Student: The target is a fatty acid-binding protein-like protein from Paramacrobiotus metropolitanus: MAKIAGKYEYQNDDGNFEQYLRATGLSEEHIEIGKQLRPTLEFSKSGDEYTMKITSEVINKDVKFKLNEEVNEKTPSGKNIKATYTLNGDRLVQKQTLESGFTATIDHEFRDDGLTLTYTWNGGKAVRHYKRV

The starting design is a 72-residue minibinder: SRLEEFLERIRRLDLSPEEERQLEAVRRVAEAFSKIAASAFDRIVEEASESSPREILRELADFIEEVRSYFN

Folding the sequences together gives this model.
């Protein structure tokens, strides 16, 4: 808990993030935009509800969730994205399912100095690194 | 380009804080990014040629949000 709350700025990735974007089925045009997004993540908790605030020069969004409760997000085009969050020590595990049936796990590993996101799907793995600020 | 003409037109409007954030997102993508991303914005603006600048801004912002929705 204490390690999770905080603000984390994007640093870099392992070069495999584009593979994740392609696996989701996004168009080439969306993939090119997605490759450029470098968000800042800010986590907080109030009671049993978590907020992940996602910000950048281009976006500002709050994702609210409770552990072990599925949430549903609609994209602007009306597609549904489902996610369930579980917590294991300093690891917050997000299981994401798209309308196509595509499923990925996003493992958030919190440390005193940063945050590592590991995306795992059938066919690949990608890692993004954030610095705690 | 059509996108550049749009950017000139929308500069003349008094935008809300949300619209300012959307415009900054569009500018960043258009100025920093690959020709593929810029061409997509150009196409959106051209296809919406009879829409108001505010409507076009929302379409561009929605395009960015669509991809953002898939990851953190």
């Amino acid at each position: 808990m204490a390690k999770i709350a905080g603000k984390y700025e994007y640093q870099n990735d392992d070069g495999n993030f584009e593979q994740y974007l392609r696996a989701t089925g996004l168009s080439e045009e969306h993939i090119e935009i997605g490759k450029q997004l470098r968000p800042t993540l800010e986590f907080s908790k109030s009671g049993d509800e978590y907020t992940m605030k996602i910000t950048s020069e281009v976006i500002n969004k709050d994702v609210k969730f409770k552990l072990n409760e599925e949430v549903n997000e609609k994209t602007p085009s009306g597609k549904n994205i489902k996610a369930t969050y579980t917590l294991n020590g300093d690891r917050l595990v997000q299981k994401q399912t798209l309308e196509s049936g595509f499923t990925a796990t996003i493992d958030h590993e919190f440390r005193d100095d940063g945050l590592t996101l590991t995306y795992t799907w059938n066919g690949g793995k990608a890692v993004r690194h954030y610095k705690r600020v | 380009s059509r996108l550049e003409e749009f950017l000139e037109r929308i500069r003349r409007l008094d935008l809300s804080p949300e619209e300012e954030r959307q415009l900054e997102a569009v500018r960043r993508v258009a100025e920093a990014f690959s020709k593929i991303a810029a061409s997509a914005f150009d196409r959106i603006v051209e296809e919406a040629s009879e829409s108001s600048p505010r409507e076009i801004l929302r379409e561009l912002a929605d395009f960015i949000e669509e991809v953002r929705s898939y990851f953190n």

Where do they meet?

Tutor: Binder helices 2 and 3 lie against a target helix carrying E29, I33 and Q36, and a target loop carrying E57 and V58. Binder helix 4 passes the target's T75, P76 and S77, and the binder's tail reaches in among target F17, L37 and M52. Every structure and effect here is a computed prediction, with no lab measurement behind it. Each variant is made from the best design so far, the parent sequence, and compared with it.

Student: Binder E66, in helix 4, rests against target H30 and hydrogen-bonds to T75 and S77. Is this binder improved by E66N?

Tutor: It appears not; predicted binding worsens sharply. The variant has no reliable placement on the target. Asparagine is shorter and uncharged, so it probably cannot reproduce those hydrogen bonds.

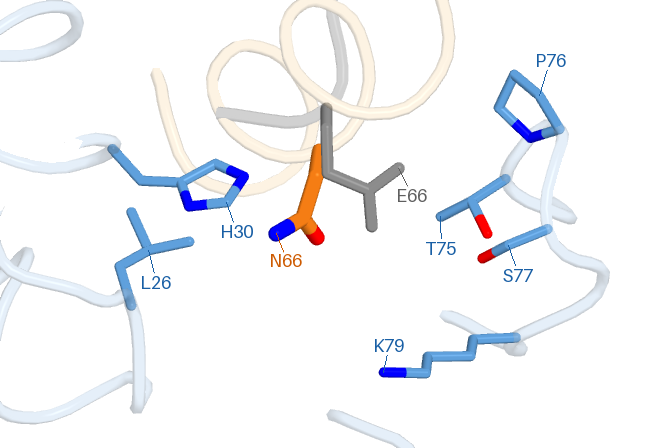
E66N, with the old side chain gray, the new one orange, and target residues including H30, T75 and S77 blue. Each close-up shows one of several predicted models, with close polar atoms joined by dashes; only those that persist from model to model count as bonds in the text.

Student: Relative to the parent sequence, would E66V, at the same spot, be expected to raise or lower binding?

Tutor: Lower it, most likely, and by a lot. Again the binder's position is uncertain. Valine's side chain cannot hydrogen-bond, so both results suggest a need for glutamate's reach and polar tip.

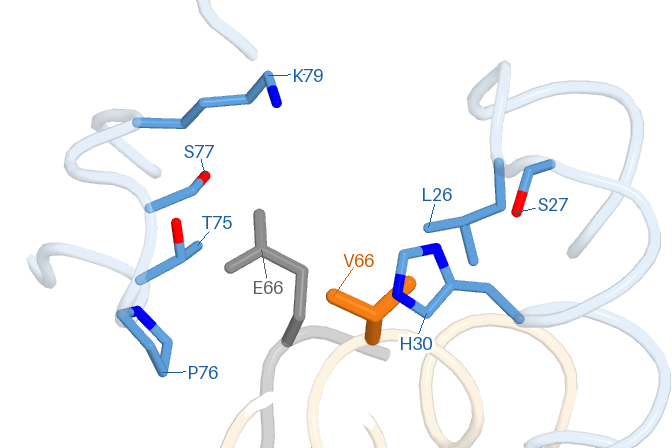
E66V laid onto the parent's pose, near target H30, T75 and S77.

Student: Binder S69, also in helix 4, touches target T75. Is the S69M variant worse at binding than the parent sequence?

Tutor: No, it is predicted to be better, and S69M is carried forward. Methionine reaches target K61 and E73 as well as T75, plausibly covering their nonpolar portions. Elsewhere, binder F33 gains target V58, while binder E65 loses its salt bridge to K61.

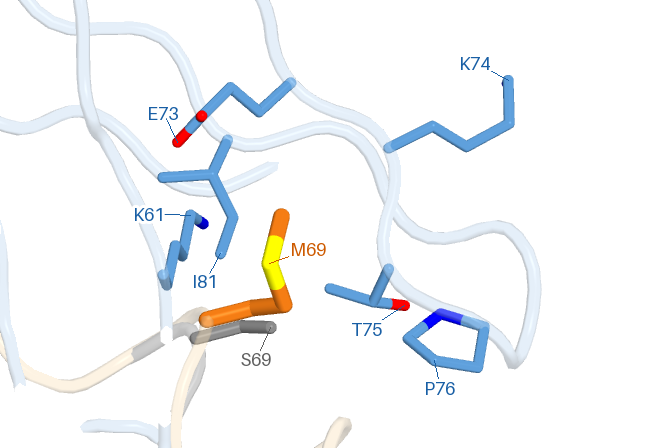
S69M beside target K61, E73 and T75.

Student: Binder I36, early in helix 3, lies against target E29 and E32. Rate I36P as positive, negative, or null for affinity.

Tutor: Positive, most likely, with a large predicted gain, so I36P joins S69M in the parent sequence. Proline keeps only E32, but binder F33 gains a backbone hydrogen bond to target Q36, and binder R68 and M69 reach target I54 and K74, respectively. Proline's rigid ring may steady the start of the helix and adjust how the binder sits.

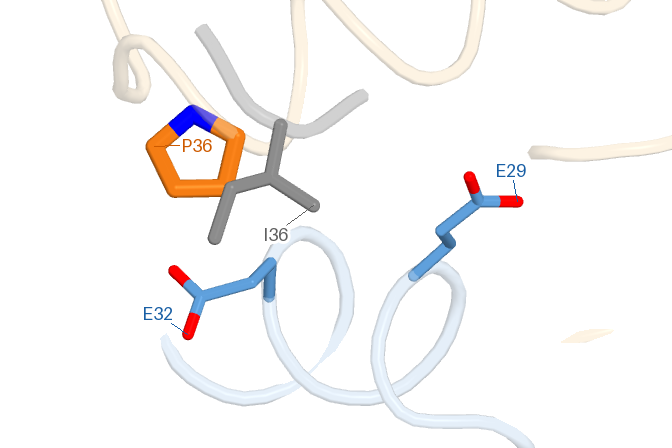
I36P beside target E29 and E32.

Student: Binder F71, in the tail, contacts target F17, Y20, L37 and Y119. Say whether F71M raises binding.

Tutor: It doesn't; predicted binding is about flat, and the parent sequence keeps F71. Methionine retains F17, L37 and a backbone hydrogen bond to Y119, trading the other packing for target G34. A flexible hydrophobic chain seems able to stand in for the ring.

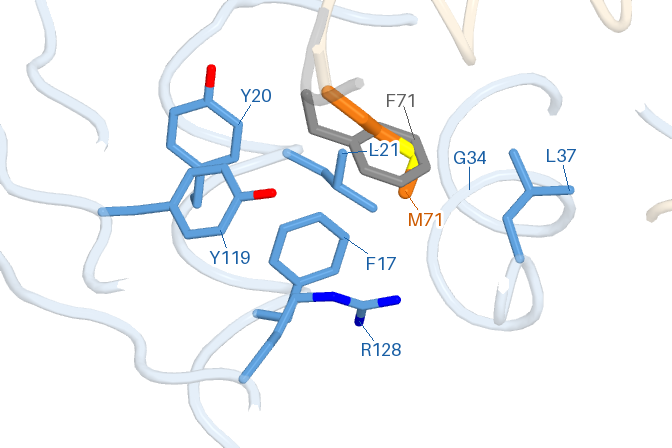
F71M among target F17, Y20, L37 and Y119.

Student: Binder V67, in helix 4, sits against target H30. Is the binder improved by V67L?

Tutor: It appears not; computed binding falls steeply, and no dependable complex emerges. Both residues are hydrophobic, so leucine's extra length and different branching may be too much for the space.

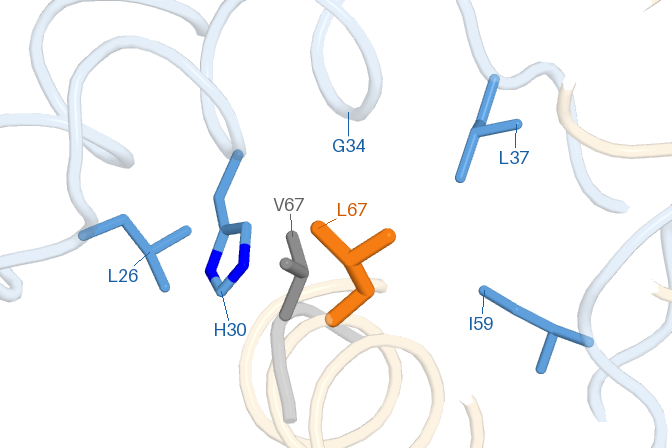
V67L near target L26, H30 and G34.

Student: Binder R68, in helix 4, lies along target I54 and I59, near the similarly charged K61. Would R68A be expected to raise or lower binding?

Tutor: Lower it, most likely. Alanine keeps I59 but loses I54, and binder Y70 loses its backbone hydrogen bond to target Y20. Packing by arginine's long chain apparently outweighs any repulsion from K61.

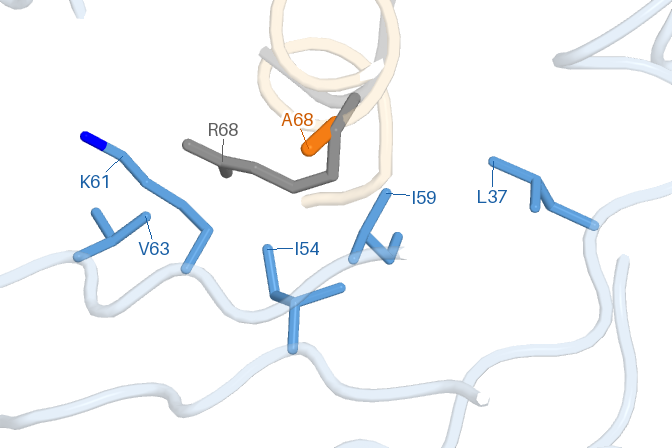
R68A near target I54, I59 and K61.

Student: Binder F33, in helix 2, contacts target I33, Q36, L37 and V58. Is the F33I variant worse at binding than the parent sequence?

Tutor: Yes, it is predicted to be far worse, with no trustworthy bound arrangement. Isoleucine is hydrophobic too, but probably cannot span the target's helix and loop as the broad ring does.

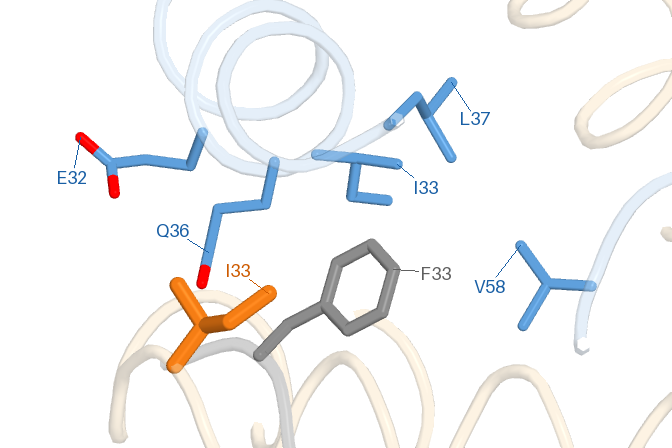
F33I laid onto the parent's pose, among target I33, Q36, L37 and V58.

Student: Binder I64, in helix 4, only grazes target V58. Is I64V positive, negative, or null for affinity?

Tutor: Negative, most likely, and strongly so in the prediction. Valine makes no lasting target contact, binder A25 leaves V58, and binder R28 loses its salt bridge to target E57. I64 may help hold helix 2 in position from within the binder.

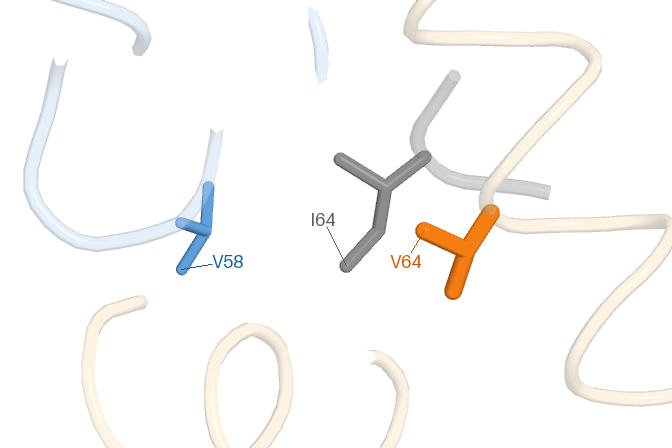
I64V near target V58.

Student: Binder F63, in helix 4, rests on target E29, H30 and I33. Say whether F63Y raises binding.

Tutor: It doesn't; it greatly lowers predicted binding. Tyrosine keeps H30 and I33 but loses E29, while binder V29 and F33 come off target V58. The added hydroxyl may be hard to accommodate without shifting the binder.

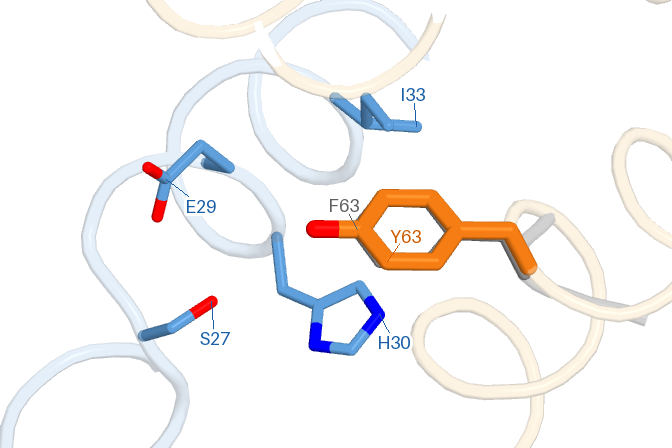
F63Y beside target E29, H30 and I33.

Student: Binder M69 now touches target K74 and T75. Is the binder improved by M69L?

Tutor: It appears not; modelled binding is much weaker. Leucine touches target K61, E73 and T75, just as methionine does before I36P, so these contacts alone don't explain the drop. An unbranched chain may simply fit better.

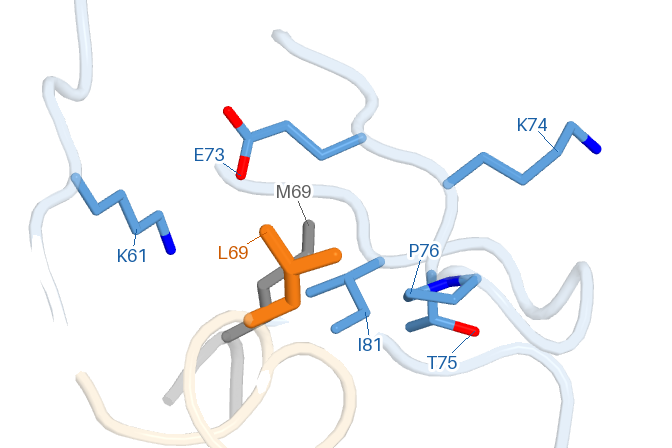
M69L beside target K61, E73, K74 and T75.

Student: Binder A32, in helix 2, has no consistent contact with the target. Would A32I be expected to raise or lower binding?

Tutor: Lower it, most likely, by a wide margin. Isoleucine just brushes target E57, and binder R28 loses its salt bridge to that residue. The added bulk may disturb this pairing while offering little packing in return.

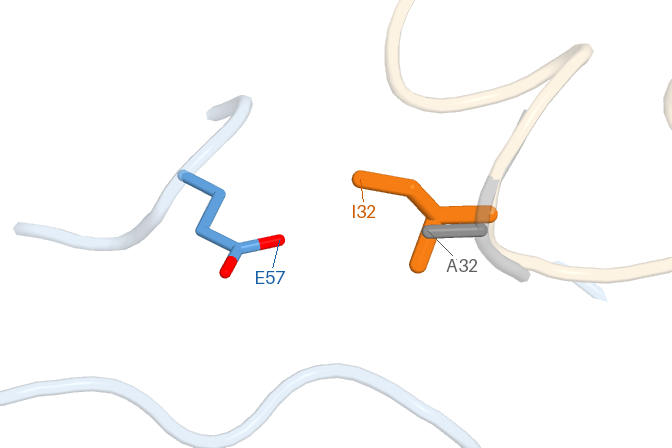
A32I near target E57.

Student: Back to binder R68, against target I54 and I59. Is the R68N variant worse at binding than the parent sequence?

Tutor: Yes, far worse in the prediction. Like alanine, asparagine keeps I59 and loses I54. It also puts a polar amide near a hydrophobic patch and suits helices less well, which could account for the larger penalty.

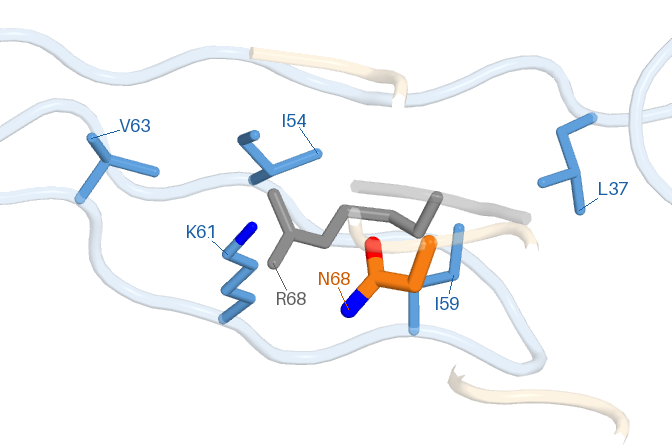
R68N near target I54, I59 and K61.

Student: Binder V29, in helix 2, nestles against target I33 and V58. Rate V29R as positive, negative, or null for affinity.

Tutor: Negative, most likely, with a large computed loss. Arginine gives up both contacts and only skims target E57, which loses its salt bridge with binder R28. A long, charged residue probably fits poorly on this nonpolar surface.

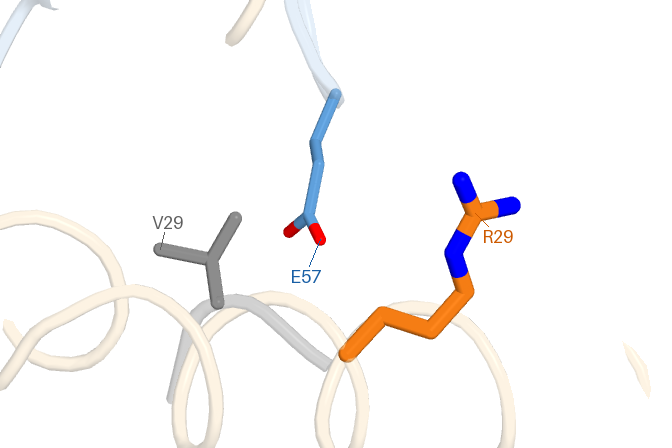
V29R near target E57, with the old binder laid onto the new pose.

Student: Binder P36 touches target E32. Say whether P36D raises binding.

Tutor: It doesn't; predicted binding drops sharply. Aspartate finds no stable partner, and binder A25 and R28 lose packing on the target's E57–V58 loop. Likely causes are the loss of proline's rigidity and a negative charge near target E29 and E32.

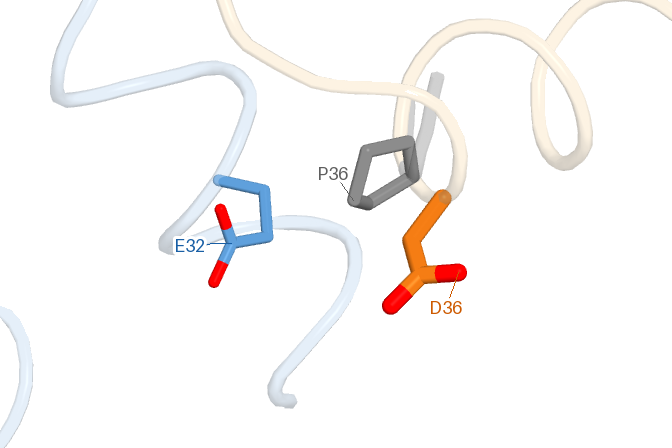
P36D near target E32.

Student: Binder A25, in helix 2, meets target V58. Is the binder improved by A25V?

Tutor: It appears not; binding is predicted to be much worse. Valine still meets V58, but binder R28 no longer does, and binder R68 and M69 lose target I54 and K74. Even a little extra bulk may nudge the binder out of place.

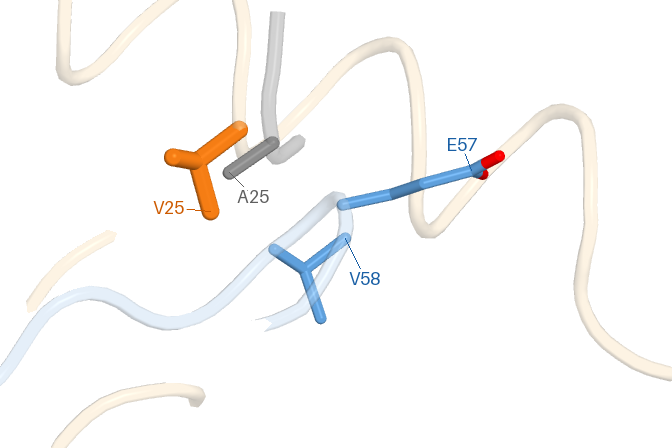
A25V beside target E57 and V58.

Student: Binder Y70, at the end of helix 4, sits among target T24, L26, I81 and L98, with a backbone hydrogen bond to Y20. Would Y70D be expected to raise or lower binding?

Tutor: Lower it, most likely, and severely. No convincing bound structure results. Replacing a large ring with a small charged group presumably leaves this mostly hydrophobic pocket unfilled and makes burial costly.

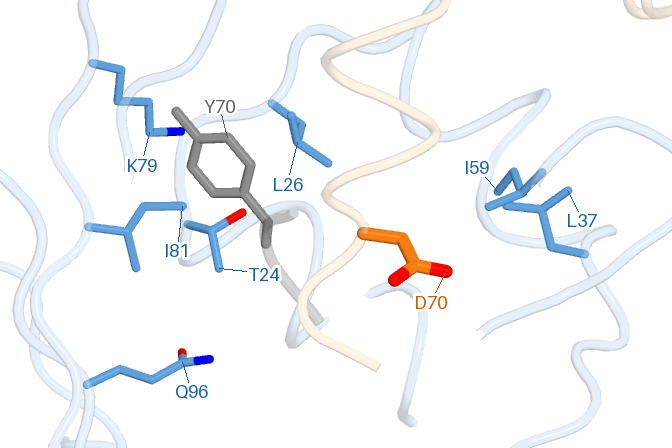
Y70D near target T24, L26 and I81.

Student: Binder R68 has target K61 nearby as it lies on I54 and I59. Is the R68E variant worse at binding than the parent sequence?

Tutor: Yes, it is computed to be far worse. Glutamate keeps only I59 and forms no salt bridge with K61. Every replacement here loses I54, which suggests that reaching the hydrophobic patch matters more than complementing the lysine's charge.

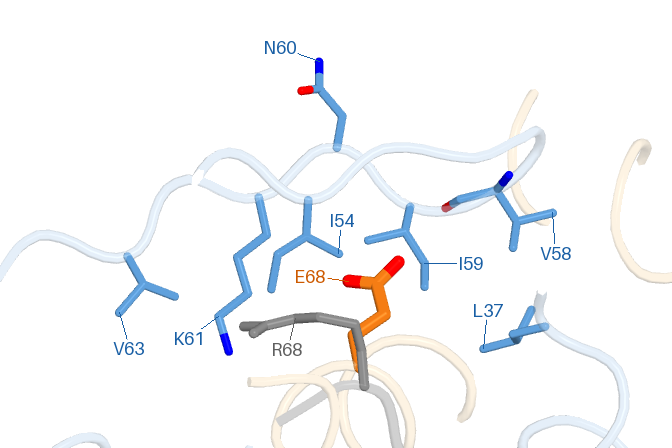
R68E near target I54, I59 and K61.

Student: Binder F33 spans target I33, Q36, L37 and V58. Is F33A positive, negative, or null for affinity?

Tutor: Negative, most likely, and the predicted loss is large. Alanine retains only a glancing contact with Q36. Together with F33I, this points to a need for the ring's size and flat shape.

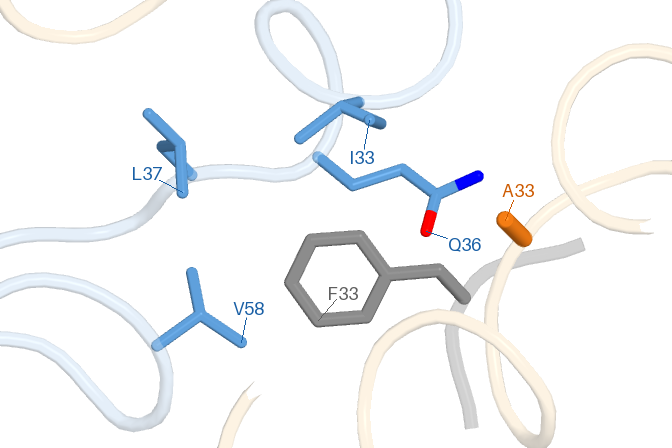
F33A among target I33, Q36, L37 and V58.

Student: Which design comes out best overall?

Tutor: The one carrying S69M and I36P, which has a confidently modelled interface and is predicted to bind far better than the start: SRLEEFLERIRRLDLSPEEERQLEAVRRVAEAFSKPAASAFDRIVEEASESSPREILRELADFIEEVRMYFN

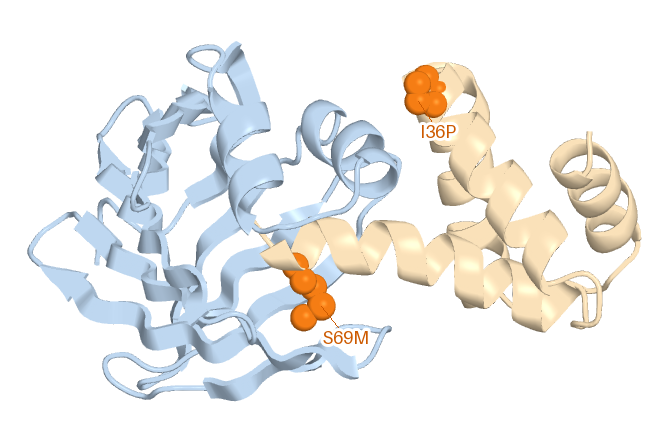
The final complex, with the target pale blue, the binder pale orange, and the side chains changed by S69M and I36P as orange spheres.

Student: What does this target want from a binder?

Tutor: The predictions favor closely fitted hydrophobic side chains: binder V29 and F33 against target I33 and V58, binder F63 and V67 against target H30, and binder Y70 in the pocket lined by target L26, I81 and L98. Around target T75, they favor glutamate at binder position 66 for hydrogen bonds and methionine at 69 for packing.

They also favor proline at binder position 36, arginine at 68 reaching target I54, and isoleucine at 64 despite its slight contact. Binder position 71 accepts either phenylalanine or methionine. The salt bridge from binder R28 to target E57 disappears in several poorer variants, though no mutation tests it directly.

The predictions argue against extra bulk at binder positions 25, 32, 63 and 67, smaller side chains at 33, 64, 66 and 68, arginine at 29, and acidic residues at 36, 68 or 70. Even conservative swaps can carry a large predicted cost, so shape needs as much care as chemical class.